Substitutions in a nanobody designed against a bacterial ArsR-type helix-turn-helix protein

The starting design is a 124-residue nanobody (VHH), modelled with all three CDR loops and part of its framework against a bacterial HTH arsR-type domain-containing protein. All structures and outcomes described here are computed, so they are plausible predictions that no experiment has checked.

Target sequence: MKKTASAFKAIGEPNRLKIVELLSSGEKCVCEIEAALDLPQNLVSHHLRVLREADLITVCCEAQWKHYSLNKKSINSLAKNLQNLTHKKCSNISPRKSCTL

Starting design: EVQLVESGGGLVQPGGSLRLSCAASGRIYGIGFMGWYRQAPGKGRELVAGIVIRRDRTGYADSVKGRFTISRDNAKNTLYLQMNSLRPEDTAVYYCAFLKVERSDDSVTADYYWGQGTLVTVSS

In silico complex, binder last:
């Protein structure tokens, strides 16, 4: 639950959500992300750090460039956790008659 | 719609120079990224040099720093790559790319437009 809340805090910012959307079409370097967001590189680097620390994106260390990609497992897990809240059944407990009126 | 056509590739000896050109048709100004990518046989496509268009900020891969220079001519709608001190490991198909950005308050999408590529061979 605490890890889930931290992940929602990380993507609950407009620029970070835009980065997640941008990376849905594939990996990108900082220059490409800077261009797409039209933000200074230091601010882009801050947002990337927040997303990486929340395990929502990954960085490839073997290329000449730092490339960022979605952590699809983490994002899918976050989405599933949210969906699970809407699928819980209330019938495990006897319903109150006054609620059915 | 954007179309990109590369030219200037060819065979050159080690230590030589080439200048690649990428002529664009359509809108390539505003917010976006233009770059030169290369793909050696059996390898993935890699970014070599790029320009953040609005900020006119250039970046280079470490393997080409000091040897390659990216530039553009807005009047001719053309992107250039000056390649000096060429090495056999620079042998690849070089692609021009434009990352077209569409933004709104709540959304950003970016799609690549690619040229067909131009072959650069560095060999004795």
């Amino acid at each position: 639950m605490k890890k889930t809340a931290s992940a929602f805090k990380a993507i609950g910012e407009p620029n970070r959500l835009k980065i997640v959307e941008l990376l849905s079409s594939g990996e990108k370097c900082v220059c490409e992300i800077e261009a797409a967001l039209d933000l200074p590189q230091n601010l882009v680097s801050h947002h990337l750090r927040v997303l990486r620390e929340a395990d929502l994106i990954t960085v490839c260390c073997e290329a000449q460039w730092k490339h960022y990609s979605l952590n699809k497992k983490s994002i899918n897990s976050l989405a599933k956790n949210l969906q699970n809240l809407t699928h819980k059944k209330c019938s495990n407990i006897s319903p109150r008659k006054s609620c059915t009126l | 719609e954007v179309q990109l056509v590369e030219s200037g590739g060819g065979l050159v000896q080690p230590g030589g120079s080439l200048r690649l050109s990428c002529a664009a048709s359509g809108r390539i100004y505003g917010i976006g990224f233009m770059g030169w990518y290369r793909q050696a046989p059996g390898k993935g496509r890699e970014l070599v040099a790029g320009i953040v268009i609005r900020r006119d900020r250039t970046g280079y891969a470490d393997s080409v720093k000091g040897r390659f220079t990216i530039s553009r001519d807005n009047a001719k709608n053309t992107l250039y790559l000056q390649m000096n001190s060429l090495r056999p490991e620079d042998t690849a198909v070089y692609y021009c790319a434009f990352l077209k950005v569409e933004r709104s308050d709540d959304s950003v999408t970016a799609d690549y437009y690619w040229g067909q590529g131009t072959l650069v061979t560095v060999s004795s």

Numbering is sequential along each chain and follows no antibody scheme. The binder's CDR1 and CDR2 lie along the target helix bearing Cys31, Glu32, Glu34, Ala35 and Ala36, and along the following loop at Asp38. CDR3 spans that helix and another bearing the target's Lys18, Glu21 and Leu22, while the framework meets the target's Gln64 and Trp65. Each variant is compared with the baseline, the best design up to that point, which changes only when a variant is adopted.

The variant V52L, R54G, L99K, V108P is far inferior to the starting design by the score. In the baseline, binder Val52 rests on target Ala35, Arg54 forms a salt bridge with target Asp38, Leu99 lies against target Glu32, and Val108 touches target Lys18 and Leu22 while its backbone bonds to Glu21. The variant cannot be placed reliably, so the damaging substitution is unidentified.

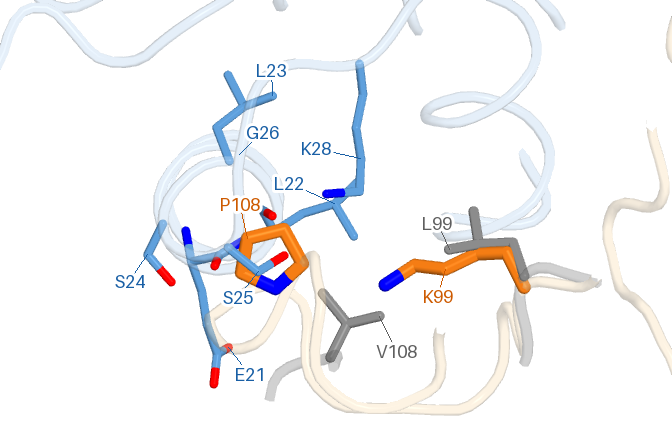
V108P and L99K, with the variant overlaid on the earlier design's pose near target Glu21, Leu22 and Lys28 (old side chains gray, new ones orange, target residues blue). These views use one predicted model apiece and draw its polar contacts as dashes; the text counts only contacts that most of the models share.

Combining V52W, R55M, R57G and D106E gives a predicted loss, again without a dependable pose. The baseline's Arg55 and Arg57, in CDR2, pair with target Asp38 and Glu34 respectively. Removing both charges plausibly costs those salt bridges, although the bulky Trp52 or the peripheral CDR3 change may contribute.

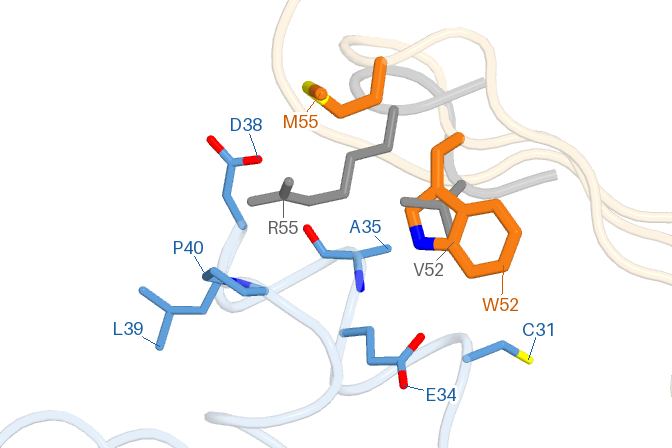
V52W and R55M beside target Glu34, Ala35, Asp38, Leu39 and Pro40.

L99M alone brings a predicted gain and is adopted as the baseline. This CDR3 residue leans on target Glu32 both before and after, so the contacts do not explain the gain. Unbranched, flexible methionine may simply fit the space more comfortably.

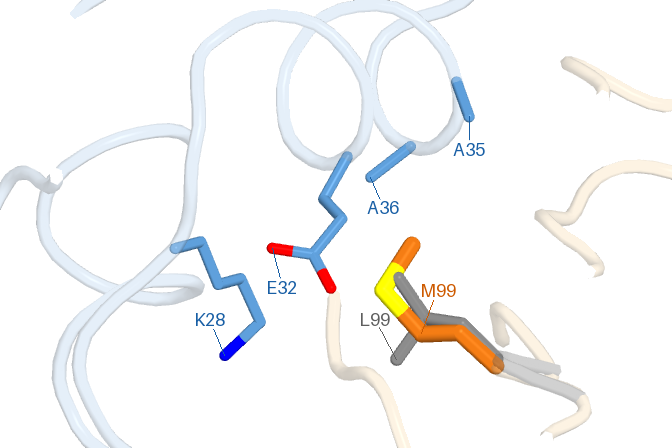
L99M with target Lys28, Glu32, Ala35 and Ala36.

Together, F33L, R55E, D106T and S107P are inferior by the score. Binder Arg55 had a salt bridge and a hydrogen bond to target Asp38 and lay against Leu39 and Pro40; glutamate instead puts a negative charge near that aspartate, a likely penalty. Binder Leu33 also keeps only the target Ala35 contact, and Pro107 loses serine's hydrogen bond to target Glu21.

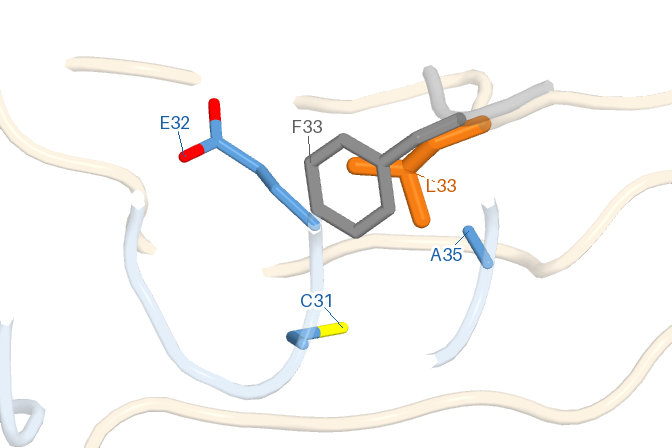
F33L facing target Cys31, Glu32 and Ala35.

A large predicted loss follows I31V, G32R, R55L and M99W, and the model finds no convincing placement. The binder gives up the Arg55 charge that complemented target Asp38. It also acquires large side chains at positions 32 and 99, near target Ala35 and Glu32, which may crowd the helix.

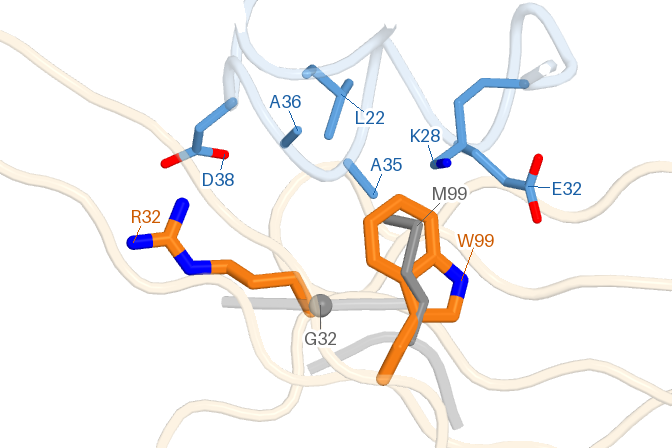
M99W and G32R near target Lys28, Glu32, Ala35 and Ala36.

With F33M, V101M, S107K and Y112Q, the design is much inferior by the score. In the baseline, binder Phe33 and Val101 cover the helix at target Cys31, Glu32, Ala35 and Ala36, while Ser107 and Tyr112 hydrogen-bond to target Glu21 and Glu32. Losing two rings at once may leave the helix poorly covered, but the pose is too uncertain to tell.

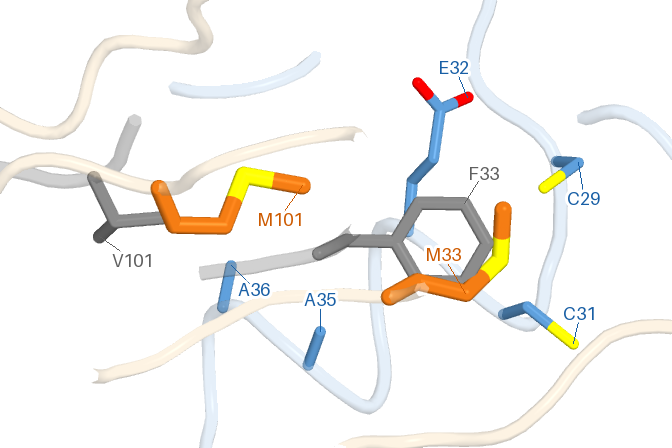
F33M and V101M along target Cys31, Glu32, Ala35 and Ala36.

D105E leaves the score essentially unchanged and is not kept. Either acid at this CDR3 position only grazes target Lys18, so the extra methylene adds no useful contact.

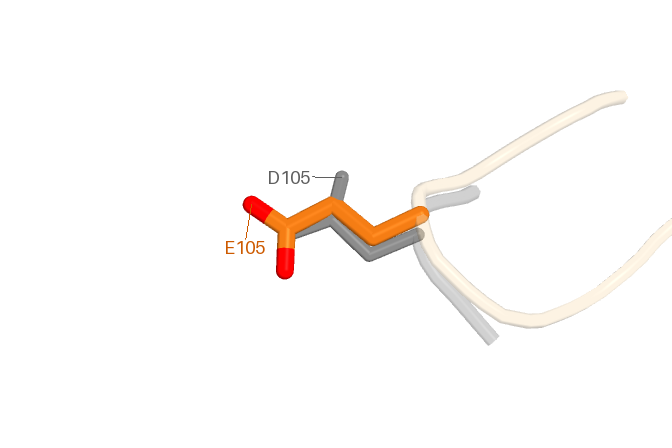
D105E, with no target residue near enough to be drawn.

The set F33Y, V101L, R103E, T109A produces a large predicted loss. Binder Tyr33 keeps target Cys31 and Glu32 but loses Ala35, and the backbone hydrogen bonds from framework Asp62 and Ser63 to target Gln64 disappear. Binder Leu101 still meets target Ala36, and Ala109 gives up only a marginal contact. Glu103 removes the binder's positive charge near target Lys18 but forms no salt bridge. The contacts do not clearly account for so large a loss.

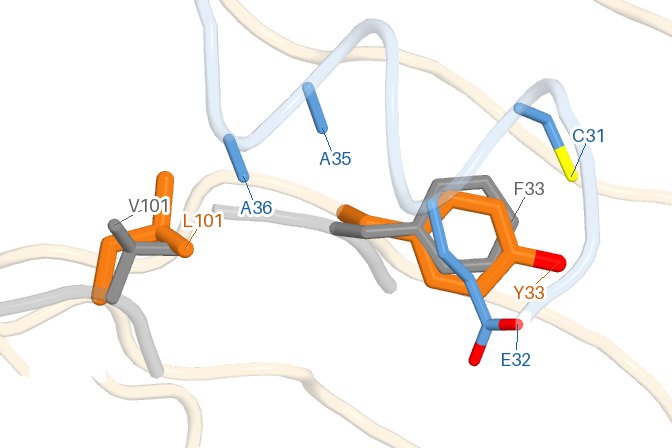
F33Y and V101L with target Cys31, Glu32, Ala35 and Ala36.

On its own, F33L is neutral by the score, and phenylalanine stays. The smaller CDR1 side chain retains target Ala35 while losing Cys31 and Glu32, and two framework hydrogen bonds to target Gln64 lapse. Aromaticity therefore seems dispensable here, and the earlier loss with F33L probably owes more to the accompanying substitutions.

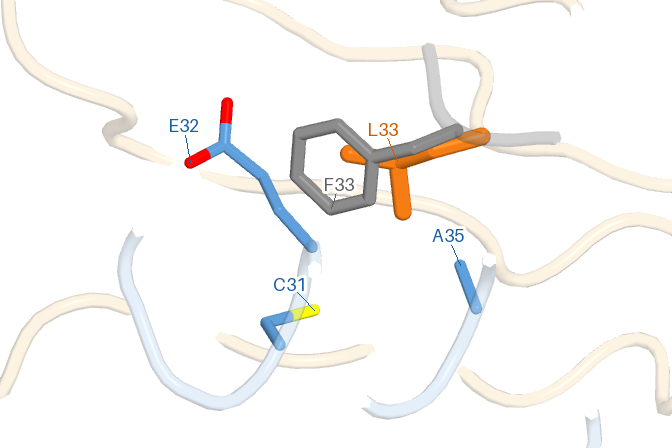
The single substitution F33L beside target Cys31, Glu32 and Ala35.

Y112F yields no appreciable predicted change and is set aside. The CDR3 tyrosine touches target Lys28 and hydrogen-bonds to Glu32, whereas phenylalanine merely rests against Glu32. The hydroxyl appears expendable when the ring remains.

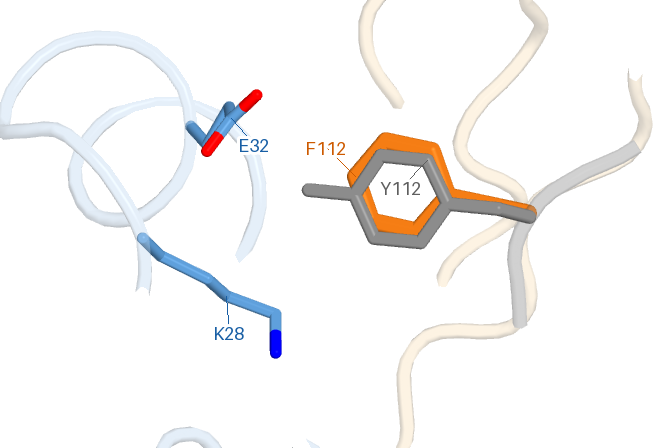
Y112F next to target Lys28 and Glu32.

The CDR3 variant R103N, D105E, D106E, V108I is superior by the score and becomes the baseline. Binder Arg103 held a positive charge near target Lys18; neutral asparagine instead hydrogen-bonds to that lysine and to the backbone of target Ala36. Binder Ile108 keeps valine's contacts and adds packing against target Glu21 and Leu37. The backbone of binder Ser104 now bonds to target Lys18, although Ser107 loses its bond to target Glu21. Both new glutamates remain peripheral. Relieved repulsion and fuller packing are likely explanations, but their shares cannot be separated.

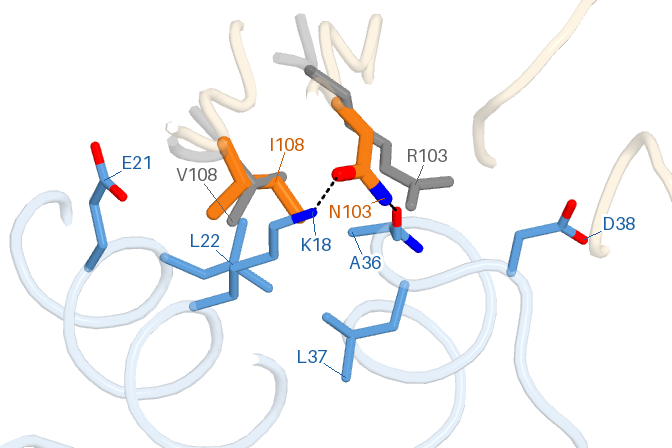
V108I and R103N among target Lys18, Glu21, Leu22, Ala36 and Leu37.

Introducing F33W, G59K, M99W and Y112F causes a large predicted loss. Binder Trp33 and Trp99 both lose target Glu32, with Trp99 lying against target Leu22 and Lys28 instead, while Phe112 again trades a hydrogen bond for packing. Binder Lys59 gains target Cys31 and Gln41, but framework Glu46 and Leu47 lose their hydrogen bonds to target Gln64 and Trp65. The added bulk may shift the binder, so that the new contacts come at the expense of existing ones.

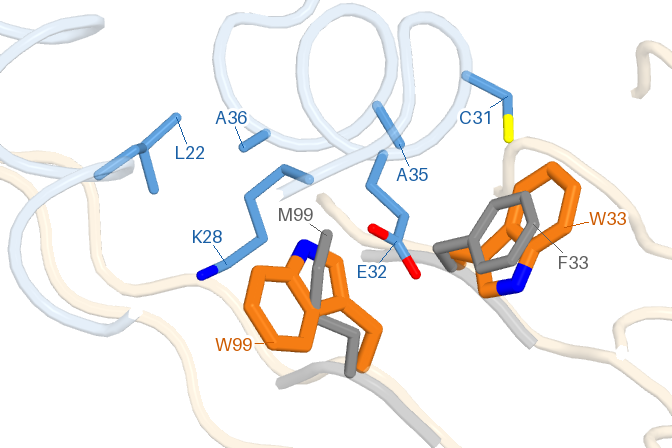
M99W and F33W with target Leu22, Lys28, Cys31, Glu32 and Ala35.

F33M, S104L, S107I and Y112K make the design far inferior by the score. Binder Met33 only brushes the helix that phenylalanine covered, and Ile108 slips off target Leu37. Binder Leu104 keeps its backbone bond and Ile107 stays marginal. Lys112 forms a salt bridge with target Glu32, which apparently cannot offset the looser packing.

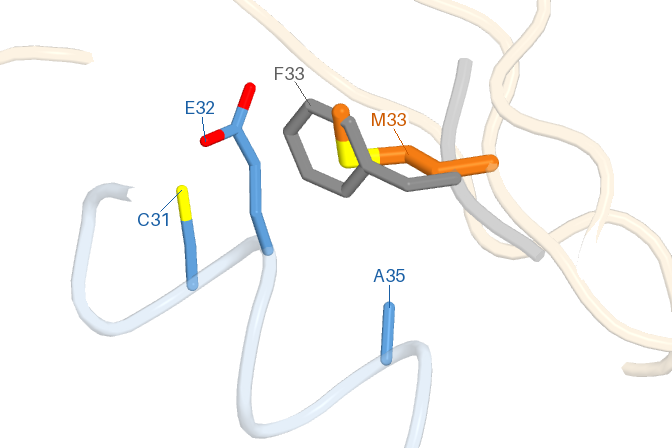
F33M near target Cys31, Glu32 and Ala35.

A predicted loss accompanies R54H, R55V, S104T and Y112V. Binder His54 replaces the salt bridge to target Asp38 with a hydrogen bond, the valines at 55 and 112 make no lasting target contact, and Thr104 preserves the backbone bond to target Lys18. Binder Arg57 also loses its pairing with target Glu34. All the CDR2 salt bridges are thus gone, a probable contributor.

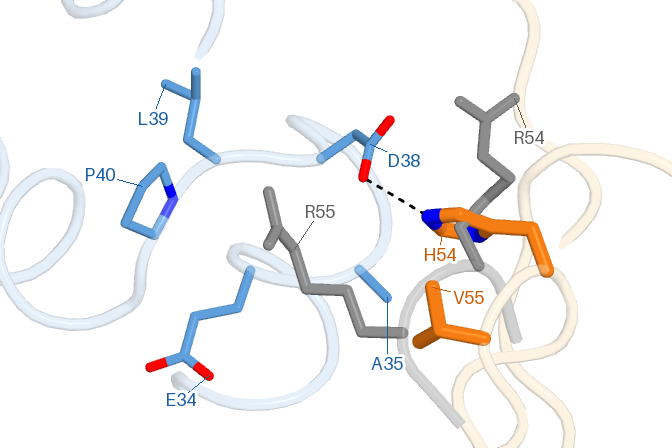
R55V and R54H beside target Glu34, Asp38, Leu39 and Pro40.

The single substitution F33V is inferior by the score. Valine scarcely reaches target Ala35 and misses Cys31 and Glu32, and binder Arg54 and Arg55 lose some packing on the target's Asp38 loop. Since leucine was tolerated on an earlier baseline, position 33 seems to need enough reach to press on Ala35.

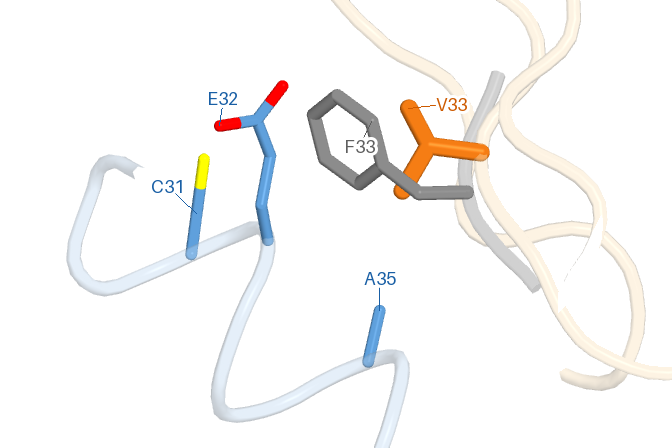
F33V opposite target Cys31, Glu32 and Ala35.

V52F, R57L, S104K and S107A amount to a predicted loss. Binder Phe52 adds target Glu34 to its Ala35 contact, but Leu57 abandons the salt bridge to Glu34, and packing on target Leu37, Asp38 and Pro40 thins. The binder's positions 104 and 107 behave much as before, which points tentatively to the CDR2 pair.

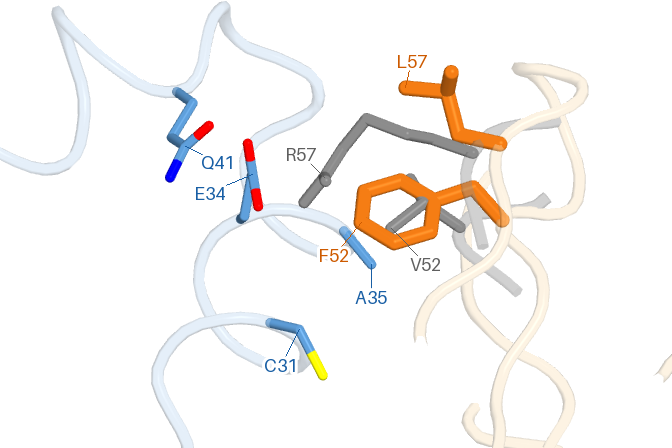
V52F and R57L with target Cys31, Glu34, Ala35 and Gln41.

By the score, S104T alone is level with the baseline, and it is not retained. This CDR3 residue bonds to target Lys18 through its backbone, which serine and threonine offer equally.

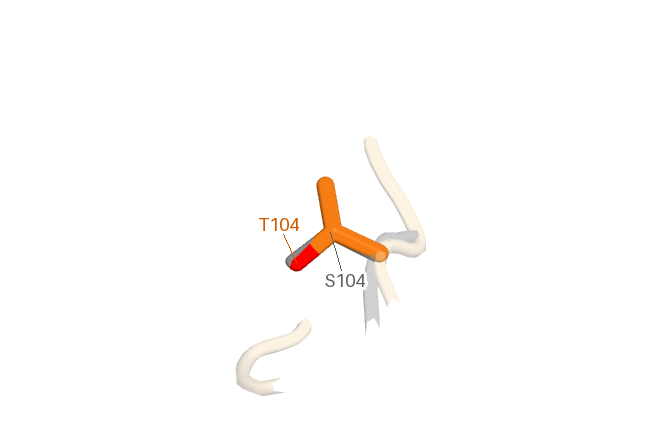
S104T, with no target residue within drawing range.

I108P by itself incurs a large predicted loss. The binder's isoleucine sits among target Lys18, Glu21, Leu22, Ala36 and Leu37; proline touches only Lys18 and loses the backbone hydrogen bond to Glu21. Binder Asn103 loses its hydrogen bonds too, and a restored bond from Ser107 to target Glu21 does not compensate. Proline is compact, rigid and lacks an amide hydrogen, so it probably both underfills the site and distorts CDR3.

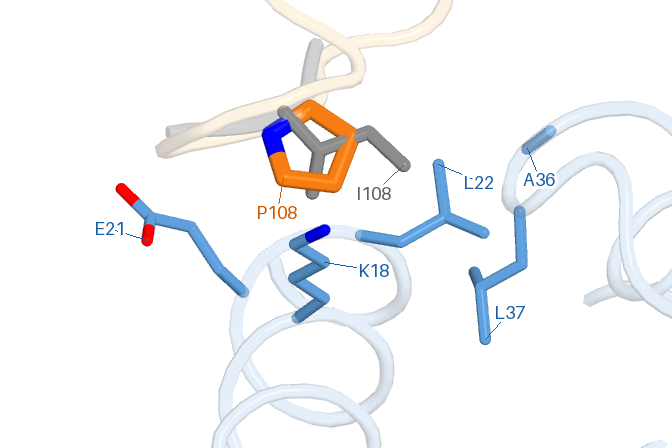
I108P among target Lys18, Glu21, Leu22, Ala36 and Leu37.

The combination M34L, V52I, S104T, D111E is superior by the score and is adopted. Binder Ile52 extends valine's contact with target Ala35 to include Glu34, with Arg57 still in place, and Tyr112 gains packing on target Lys28. Binder positions 34 and 111 have no persistent target contact before or after, and S104T was neutral alone. The slightly larger residue at 52 is a plausible cause, though indirect effects of the others cannot be excluded.

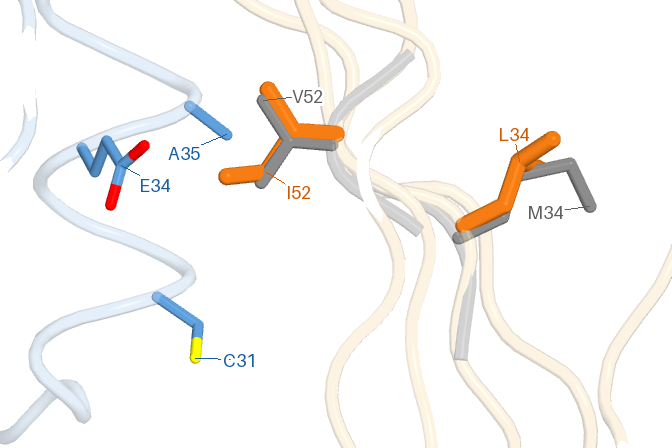
V52I and M34L near target Cys31, Glu34 and Ala35.

This variant is the best overall, with a confidently modelled interface and a large predicted gain over the start. It carries M34L, V52I, L99M, R103N, S104T, D105E, D106E, V108I and D111E.

Final design: EVQLVESGGGLVQPGGSLRLSCAASGRIYGIGFLGWYRQAPGKGRELVAGIIIRRDRTGYADSVKGRFTISRDNAKNTLYLQMNSLRPEDTAVYYCAFMKVENTEESITAEYYWGQGTLVTVSS

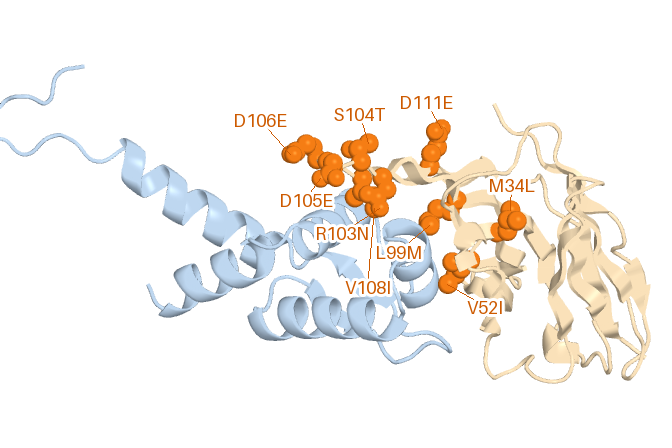
The whole final complex, with the target pale blue, the binder pale orange and side chains that differ from the start as orange spheres.

For this target, the predictions favor well-fitted hydrophobic side chains along the helices, bordered by complementary polar groups. Binder position 108 suits isoleucine, reaching target Leu22, Ala36 and Leu37 with its backbone bonded to Glu21. Position 33 suits phenylalanine or leucine over target Ala35, and position 99 prefers methionine to leucine against target Glu32. The best design adds Ile52 at target Glu34 and Ala35, keeps Val101 on target Ala36, and places neutral Asn103 by target Lys18. Position 112 accepts tyrosine or phenylalanine, while 104 and 105 tolerate conservative changes.

The predictions also favor keeping binder Arg54, Arg55 and Arg57 opposite target Asp38 and Glu34, since every variant replacing any of them loses ground, though none tests one alone. The framework contacts persist in the best design, from binder Tyr37 to target Glu32 and from Glu46, Leu47 and residues 61 to 63 to target Gln64 and Trp65. Proline at binder position 108 and valine at 33 are the clearest things to avoid. Evidence from combined substitutions also argues against tryptophan at 33, 52 or 99, and against placing like charges beside target Asp38 or Lys18.